User: A lone phenylalanine sits among valines and methionines at a site on a DUF6916 domain-containing protein from an Anaerolineales bacterium. How does this antibody Fv meet it?

Target: MLDKLTRENFAPHLGEPFRMRLSETEWVDVVLHDVQSLGARPADGWGREHNARTEPFSVVFRFPRELAAPQMMFELSHETLGDLPGLFLVPVAMDENGRYYEAVFN

Starting Fv, numbered sequentially along each chain: VH: QVQLVQSGAEVKKPGSSVKVSCKSSGGSLGGQVISWVRQAPGQGLDWMGGIIPILDYAAYAQKFQGRVTISADIFSNTAYMELNSLTSEDTAVYFCARLDGEGNGIYFDVWGQGTTVTVSS VL: QSALTQPPAVSGTPGQRVTISCSGSDSNKRRSFINWYQQFPGTAPKLLIYSDDERPSVVPDRFSGSKSGTSASLAISGLQSEDEAEYYCAANGGSFRKAVFGGGTQLTVL

The predicted pose of the binder on its target:
Amino acid sequence: MLDKLTRENFAPHLGEPFRMRLSETEWVDVVLHDVQSLGARPADGWGREHNARTEPFSVVFRFPRELAAPQMMFELSHETLGDLPGLFLVPVAMDENGRYYEAVFN
Amino acid sequence: QVQLVQSGAEVKKPGSSVKVSCKSSGGSLGGQVISWVRQAPGQGLDWMGGIIPILDYAAYAQKFQGRVTISADIFSNTAYMELNSLTSEDTAVYFCARLDGEGNGIYFDVWGQGTTVTVSS
Amino acid sequence: QSALTQPPAVSGTPGQRVTISCSGSDSNKRRSFINWYQQFPGTAPKLLIYSDDERPSVVPDRFSGSKSGTSASLAISGLQSEDEAEYYCAANGGSFRKAVFGGGTQLTVL
């Protein structure tokens, strides 16, 4: 599932809410804030040997300002992209609009 | 409570390689983000790169791109940094450090004790 | 350029308040947290201030951080001889992949 996603799958959904599970019954909206390429890998066989993407990318989600979530795996979902069952989210910034968490798709 | 314990000091000849280990105790590496930082004698801190072990994703500072390989083995709870084509300018103390993010930012909250690498002929 | 600029040295006498500045480019620093590390000779750095102005509980409250625009500052009030150390600011540029340290500031307590 996650291994099939591309940067182009996410780009149309900039500014859209994704749902993130906080508990068995509780979800919160986080907003897709940024999508960026991490550079294409050379077609030299390393990617085939490691089952890695030819173009890794990252996305940044904006969390509510009051939600200081830890650095860990989170379950997200999106109406169009479906279930995102294990995104490792790293807090990378904060401003008056929210807290910003980066997920790498390697 | 989490500690990072690094391998011992090394003396290397120019043109060789060094591989420094960083073992996590008191916590699983699979939930951590590990960086490598070096400090030449009398100089400042120089970020080399880092890894997200659960993703097997490493990123490098531009100045070290092509000479450094950062890896991790979650099974042995150990991160590694390998630097190739050593010169005397690579003489430094090499630190591993954990980035800890509790939603307020990302910062290096736990540091290894450092590994001195001396490159001399 | 994501460089962070610090003065190479500052000094003060016991009891004084000293500040150490950290300045960088506009493009990366506005959204980045600035962290401060203290380092004594022969030891690893240790976290002193995180997230611009937050202090770990083990750090005395005479240490404080602030940030305004592209400038960050570490303040040390009630200066003590044990504060003599090297101090580094650091930022991540909005990504774990973009960490950078300032050049360091040697604090001398006269």
């Amino acid at each position: 599932m996650l291994d099939k996603l591309t940067r182009e799958n996410f780009a149309p959904h900039l500014g859209e809410p994704f749902r993130m599970r906080l508990s068995e019954t509780e979800w919160v909206d986080v907003v897709l804030h940024d999508v960026q390429s991490l550079g294409a890998r050379p077609a030299d066989g390393w990617g085939r040997e490691h089952n890695a993407r030819t173009e890794p990318f990252s996305v940044v989600f904006r969390f509510p300002r009051e939600l200081a979530a830890p650095q860990m795996m989170f379950e997200l979902s999106h109406e169009t992209l479906g279930d995102l069952p294990g995104l490792f989210l790293v807090p990378v910034a904060m401003d008056e609009n929210g807290r910003y968490y980066e997920a790498v798709f390697n | 409570q989490v500690q990072l314990v690094q391998s011992g000091a090394e003396v290397k000849k120019p043109g060789s390689s060094v591989k420094v280990s960083c073992k996590s105790s008191g916590g699983s590496l699979g939930g951590q983000v590990i960086s490598w930082v070096r400090q030449a004698p009398g100089q400042g801190l120089d970020w080399m790169g880092g890894i997200i072990p659960i993703l097997d994703y490493a990123a490098y500072a531009q100045k070290f791109q092509g000479r450094v390989t950062i890896s991790a083995d979650i099974f042995s709870n150990t991160a590694y940094m390998e630097l190739n084509s050593l010169t005397s300018e690579d003489t430094a103390v090499y630190f591993c450090a954990r980035l800890d993010g509790e939603g307020n930012g990302i910062y290096f909250d736990v540091w290894g004790q450092g590994t001195t690498v001396t490159v001399s002929s | 350029q994501s460089a962070l600029t610090q003065p190479p040295a500052v000094s003060g006498t016991p009891g004084q308040r000293v500040t150490i500045s950290c300045s960088g480019s506009d493009s990366n620093k506005r959204r980045s947290f600035i962290n401060w590390y203290q380092q004594f000779p022969g030891t690893a750095p240790k976290l002193l201030i995180y997230s611009d102005d937050e202090r770990p509980s083990v750090v005395p409250d005479r240490f404080s951080g602030s940030k305004s625009g592209t400038s960050a500052s570490l303040a040390i009030s009630g200066l003590q001889s044990e504060d003599e150390a090297e101090y580094y600011c650091a930022a991540n540029g909005g990504s774990f992949r973009k960490a950078v340290f300032g050049g360091g500031t040697q604090l001398t307590v006269l």

Model: Heavy-chain Val33 and Ile52 rest against that residue, target Phe88. The heavy-chain loops also reach target Gln71 and Asn106, while light-chain Arg97 pairs with target Glu102. All structures and effects here come from computed models, not measurements. Each mutant is compared with the template, the best design so far.

User: What does heavy-chain I54V/I106V do?

Model: The predicted effect is neutral, so the template stays. Val54 still touches target Met73, and Val106 shifts from target Val90 to Pro91. Both positions seem to tolerate a shorter branched side chain.

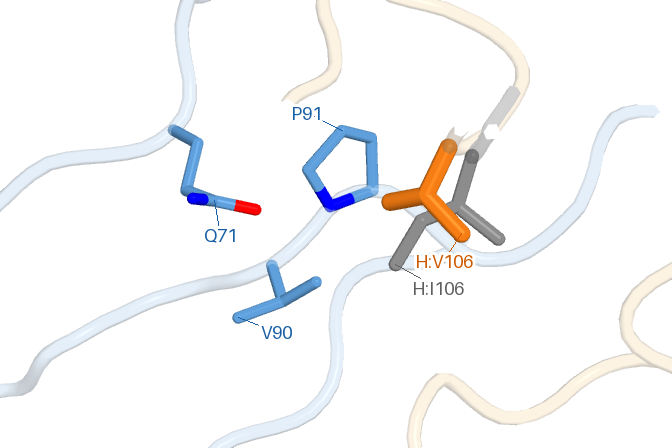
Heavy-chain I106V near target Gln71, Val90 and Pro91, with the old side chain gray, the new one orange and the target blue. Here and below, any dashes link polar atoms that lie close in one sampled model; the discussion ignores those that don't recur across predictions.

User: And heavy-chain L55W with light-chain F33L/R97K?

Model: The modelled interface deteriorates sharply. Trp55 reaches target Phe88 but drops the backbone hydrogen bond to target Asn106. Leu33 leaves target Val92, Ala93 and Met94, and Lys97 keeps neither the salt bridge nor the contact with target Leu38.

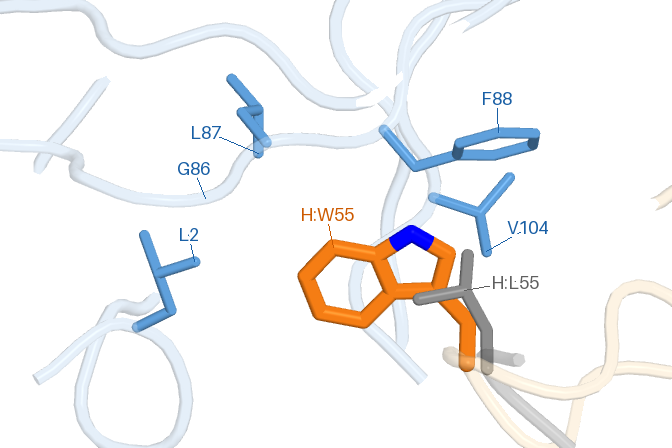
Heavy-chain L55W near target Phe88 and Val104.

User: What about heavy-chain V33A/I52L/G103D?

Model: It comes out behind in the prediction. Ala33 loses target Phe88 and Leu52 only grazes it, probably leaving the ring poorly covered. Asp103 keeps the backbone hydrogen bond to target Arg99.

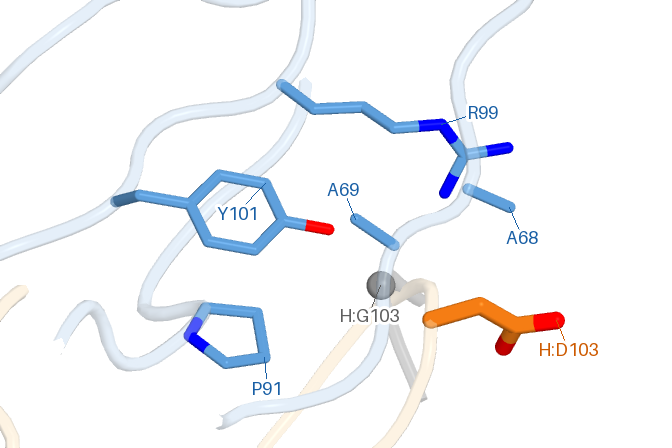
Heavy-chain G103D near target Ala68 and Arg99.

User: Heavy-chain V33K with light-chain R31H/R97S?

Model: This is expected to reduce affinity greatly. The model cannot place the antibody reliably, so the new contacts are unknown. A charge beside target Phe88 and the removal of light-chain Arg97 are plausible causes.

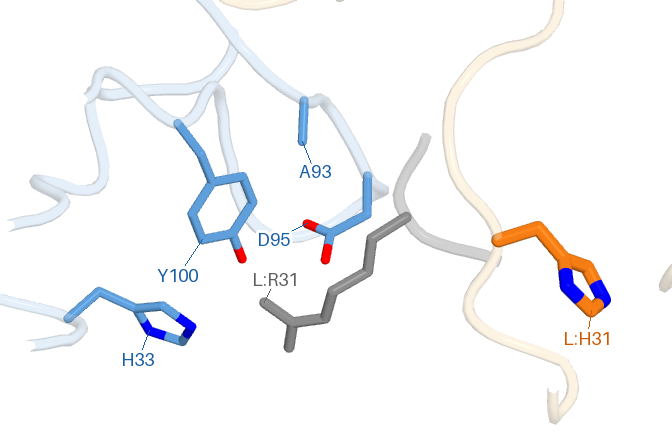
Light-chain R31H, overlaid on the template's pose, near target Ala93 and Asp95.

User: How does heavy-chain Y57W/G105E fare?

Model: The modelled interaction gets weaker. Trp57 keeps tyrosine's partners and hydrogen-bonds to target Asn106, but heavy-chain Leu55 loses target Val104 and heavy-chain Asp56 loses its bond to Asn106. The larger ring may displace its neighbours, though Glu105, hardly in contact, could also matter.

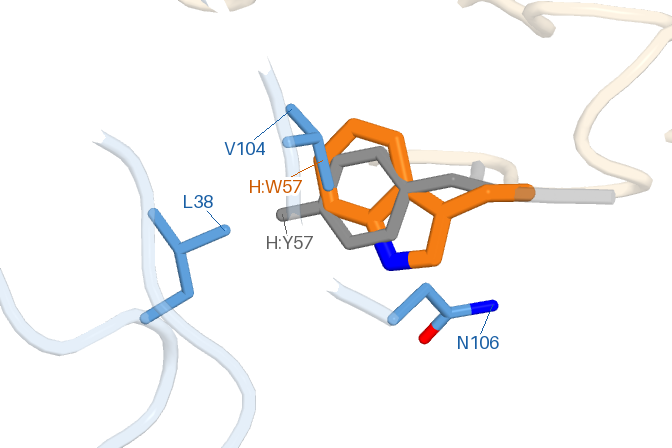
Heavy-chain Y57W near target Leu38, Val104 and Asn106.

User: Heavy-chain G103L with light-chain F33Y?

Model: The predicted effect is negative. Tyr33 trades contact with target Val92 for a hydrogen bond to the target's Ala93 backbone. Leu103 loses target Arg99, and heavy-chain Leu99 and Gly101 release target Gln71, suggesting that their loop shifts.

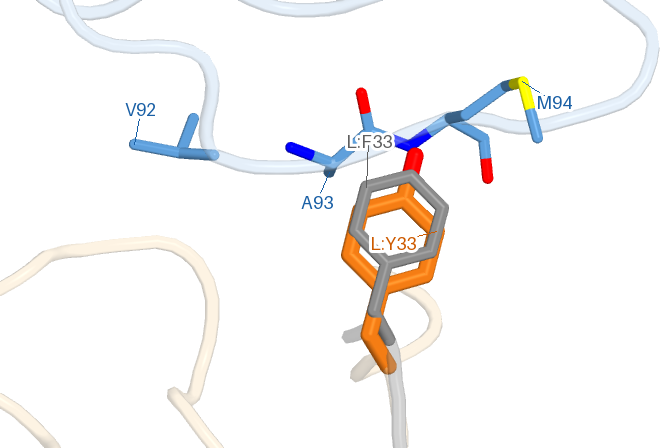
Light-chain F33Y near target Val92, Ala93 and Met94.

User: What happens with heavy-chain Y57T/L99T/G103Y?

Model: It comes out far behind in the prediction. Thr57 falls short of target Leu38, Tyr103 loses target Arg99, and heavy-chain Leu55 lets go of target Val104 and Asn106. Thr99 preserves the backbone bond to target Gln71.

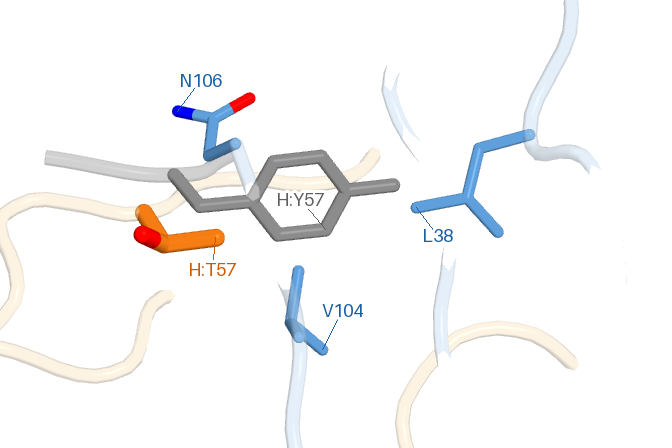
Heavy-chain Y57T near target Leu38, Val104 and Asn106.

User: And heavy-chain G101N/E102D with light-chain S95D?

Model: The modelled interaction gets much weaker. Asn101 still bonds to target Gln71, but no longer backbone to backbone. Asp95 puts a negative charge beside target Glu102, where serine offers a hydrogen bond, so repulsion is likely. Heavy-chain Asp102 remains peripheral.

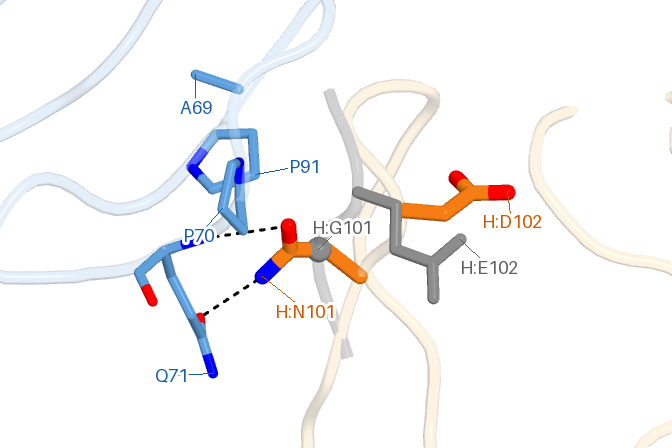
Heavy-chain G101N/E102D near target Ala69, Gln71 and Pro91.

User: What about heavy-chain G31N/I54V/G101S?

Model: The modelled interface improves, and this becomes the template. Asn31 gains a backbone hydrogen bond to target Gln71, while Ser101 keeps its backbone pairing there and heavy-chain Leu99 gives up its own bond. Val54 touches target Phe88 as well as Met73. Better coverage of the ring may help, but no substitution can be credited alone.

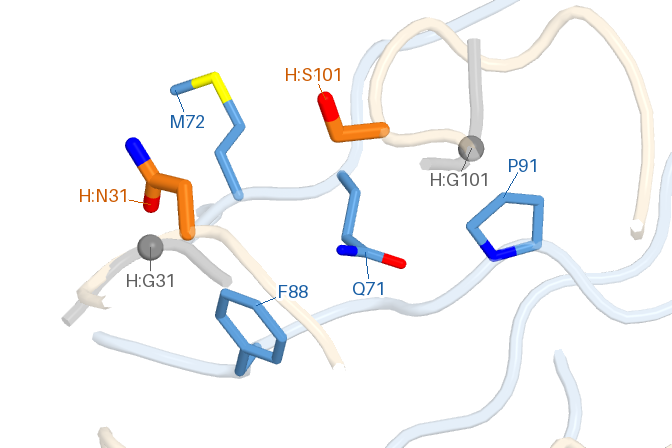
Heavy-chain G101S/G31N near target Gln71, Phe88 and Pro91.

User: Heavy-chain Q32Y/E102D with light-chain G93E?

Model: This is expected to reduce affinity. None of these positions engages the target much, before or after. Heavy-chain Val54 and Leu55 slip off target Phe88, so the cost may be indirect.

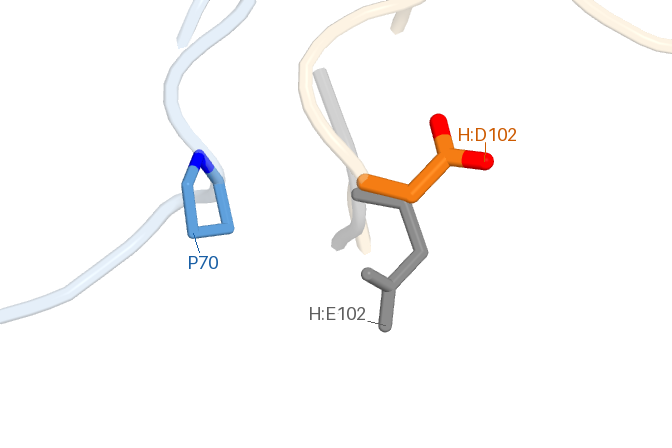
Heavy-chain E102D near target Pro70.

User: How does heavy-chain L55V/N104D fare?

Model: It comes out ahead in the prediction and becomes the template. Val55 leaves target Phe88 but keeps target Val104 and Asn106. Heavy-chain Ile52 now reaches that valine too, and light-chain Arg97 bonds to target Gln36. Asp104 only brushes target Arg99, though their opposite charges may help.

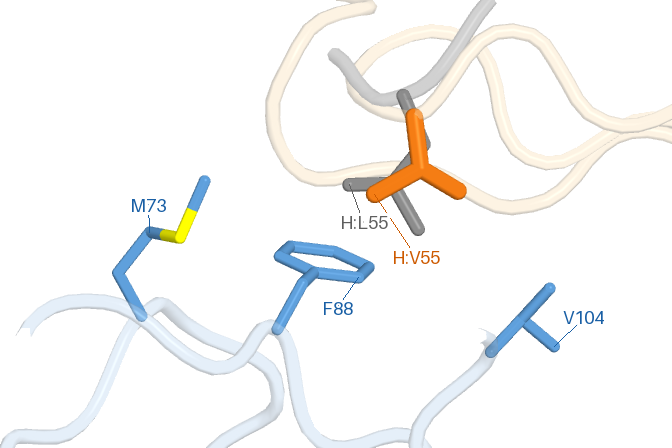
Heavy-chain L55V near target Met73, Phe88 and Val104.

User: Heavy-chain Y57F with light-chain G94P?

Model: The modelled interface is about as good, and the template stands. Phe57 keeps target Leu38, Val104 and Asn106 and adds Pro56, suggesting that the hydroxyl is dispensable. Pro94 stays marginal.

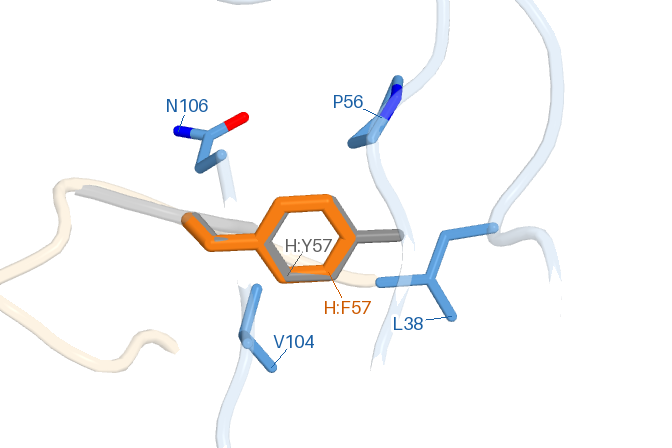
Heavy-chain Y57F near target Leu38, Pro56, Val104 and Asn106.

User: And heavy-chain Y57A/D104A?

Model: The modelled interface deteriorates. Ala57 cannot reach target Leu38, and heavy-chain Ile52 loses target Val104. Ala104 also removes the negative charge near target Arg99, so either substitution could contribute.

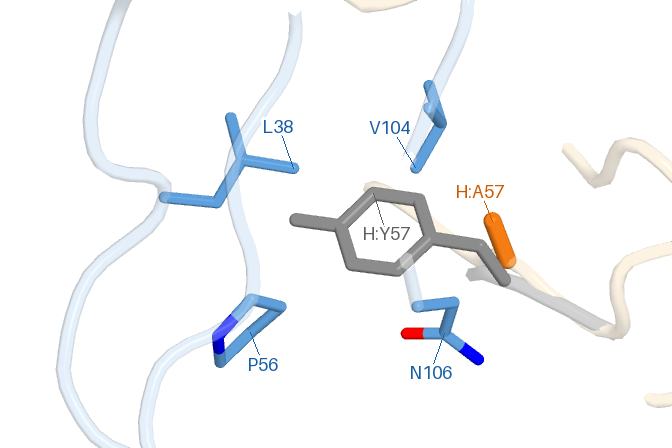
Heavy-chain Y57A near target Leu38, Val104 and Asn106.

User: Heavy-chain Q32Y/L99Q with light-chain F96S?

Model: The prediction is essentially unchanged, and so is the template. Ser96 hydrogen-bonds to target Glu102 as light-chain Ser95 lets go, Gln99 makes a backbone bond to target Gln71, and Tyr32 stays peripheral. Heavy-chain Val33 loses target Val90, so gains and losses may cancel.

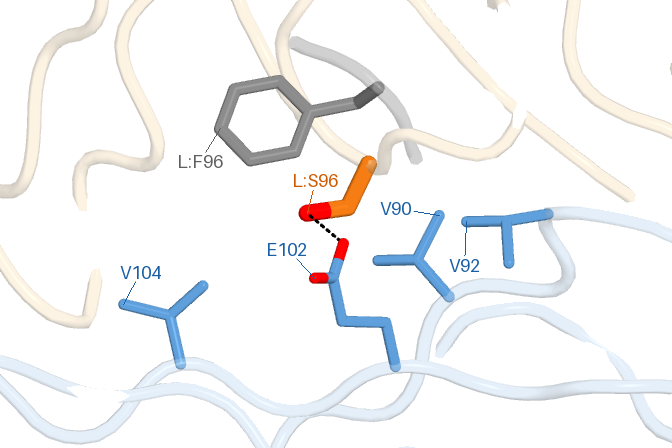
Light-chain F96S near target Val90 and Glu102.

User: What does heavy-chain S101Y with light-chain R97K do?

Model: The predicted effect is strongly negative. Tyr101 abandons target Gln71 for Pro91 and Arg99, and heavy-chain Asn31 loses Gln71 too. Lys97 forms a salt bridge with target Glu102 but gives up target Gln36 and Leu38, so charge alone seems a poor replacement for arginine.

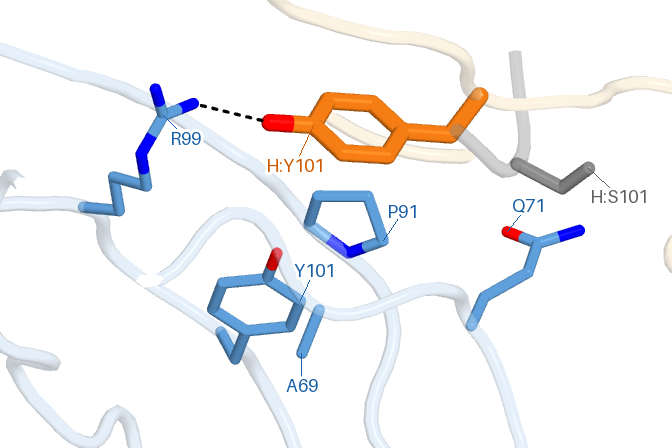
Heavy-chain S101Y near target Gln71, Pro91 and Arg99.

User: What about heavy-chain Y57S/G103I?

Model: The modelled interaction gets far weaker. Ser57 loses target Leu38, Ile103 loses the backbone bond to target Arg99, and heavy-chain Val55 no longer bonds to target Asn106. Bulk at heavy-chain 103 may again distort the loop.

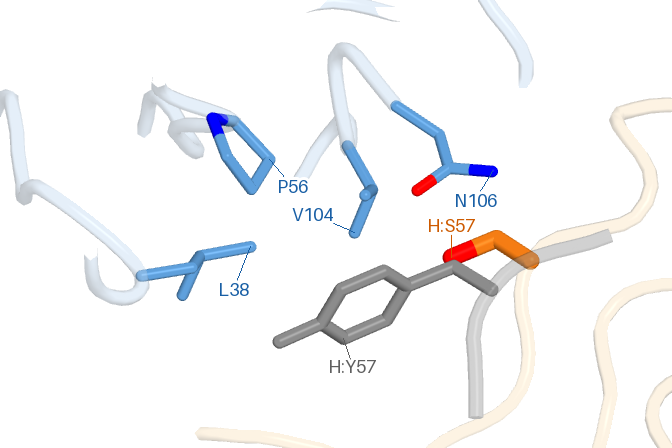
Heavy-chain Y57S near target Leu38, Val104 and Asn106.

User: And heavy-chain N31R/G105A?

Model: It comes out behind in the prediction. Arg31 keeps the backbone bond to target Gln71, and Ala105 loses only a faint touch on target Pro91, so the contacts do not explain the drop.

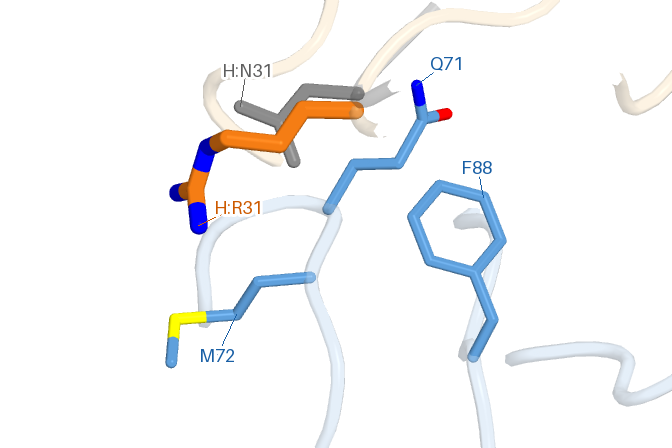
Heavy-chain N31R near target Gln71, Met72 and Phe88.

User: Which design is best overall?

Model: The template carrying heavy-chain G31N/I54V/L55V/G101S/N104D, with the light chain unchanged. Its interface is confidently modelled and is expected to enhance affinity over the start.

Final Fv: VH: QVQLVQSGAEVKKPGSSVKVSCKSSGGSLGNQVISWVRQAPGQGLDWMGGIIPVVDYAAYAQKFQGRVTISADIFSNTAYMELNSLTSEDTAVYFCARLDSEGDGIYFDVWGQGTTVTVSS VL: QSALTQPPAVSGTPGQRVTISCSGSDSNKRRSFINWYQQFPGTAPKLLIYSDDERPSVVPDRFSGSKSGTSASLAISGLQSEDEAEYYCAANGGSFRKAVFGGGTQLTVL

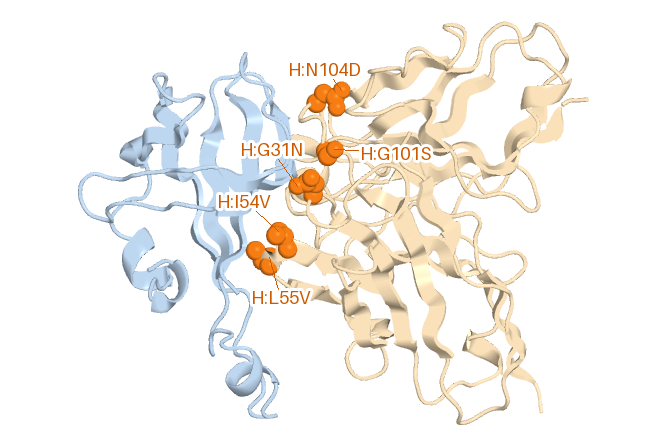
The final complex, with the target pale blue, the binder pale orange and side chains that differ from the start as orange spheres.

User: What does this target want from a binder?

Model: The predictions favor branched hydrophobic side chains at heavy-chain 33, 52, 54 and 55, covering target Met73, Phe88, Val90 and Val104, and tyrosine or phenylalanine at heavy-chain 57 to reach target Leu38. They favor backbone hydrogen bonds to target Gln71, Arg99 and Asn106, with a small residue at heavy-chain 101 and glycine at 103 and 105. On the light chain, they favor Phe33 against target Met94, Arg97 by target Gln36 and Leu38, and a serine bonding to target Glu102.

Since substitutions come in groups, the cautions are inferences: avoid bulk at heavy-chain 55, 101 or 103, a short side chain at heavy-chain 57, replacing light-chain Arg97, and a negative charge beside target Glu102.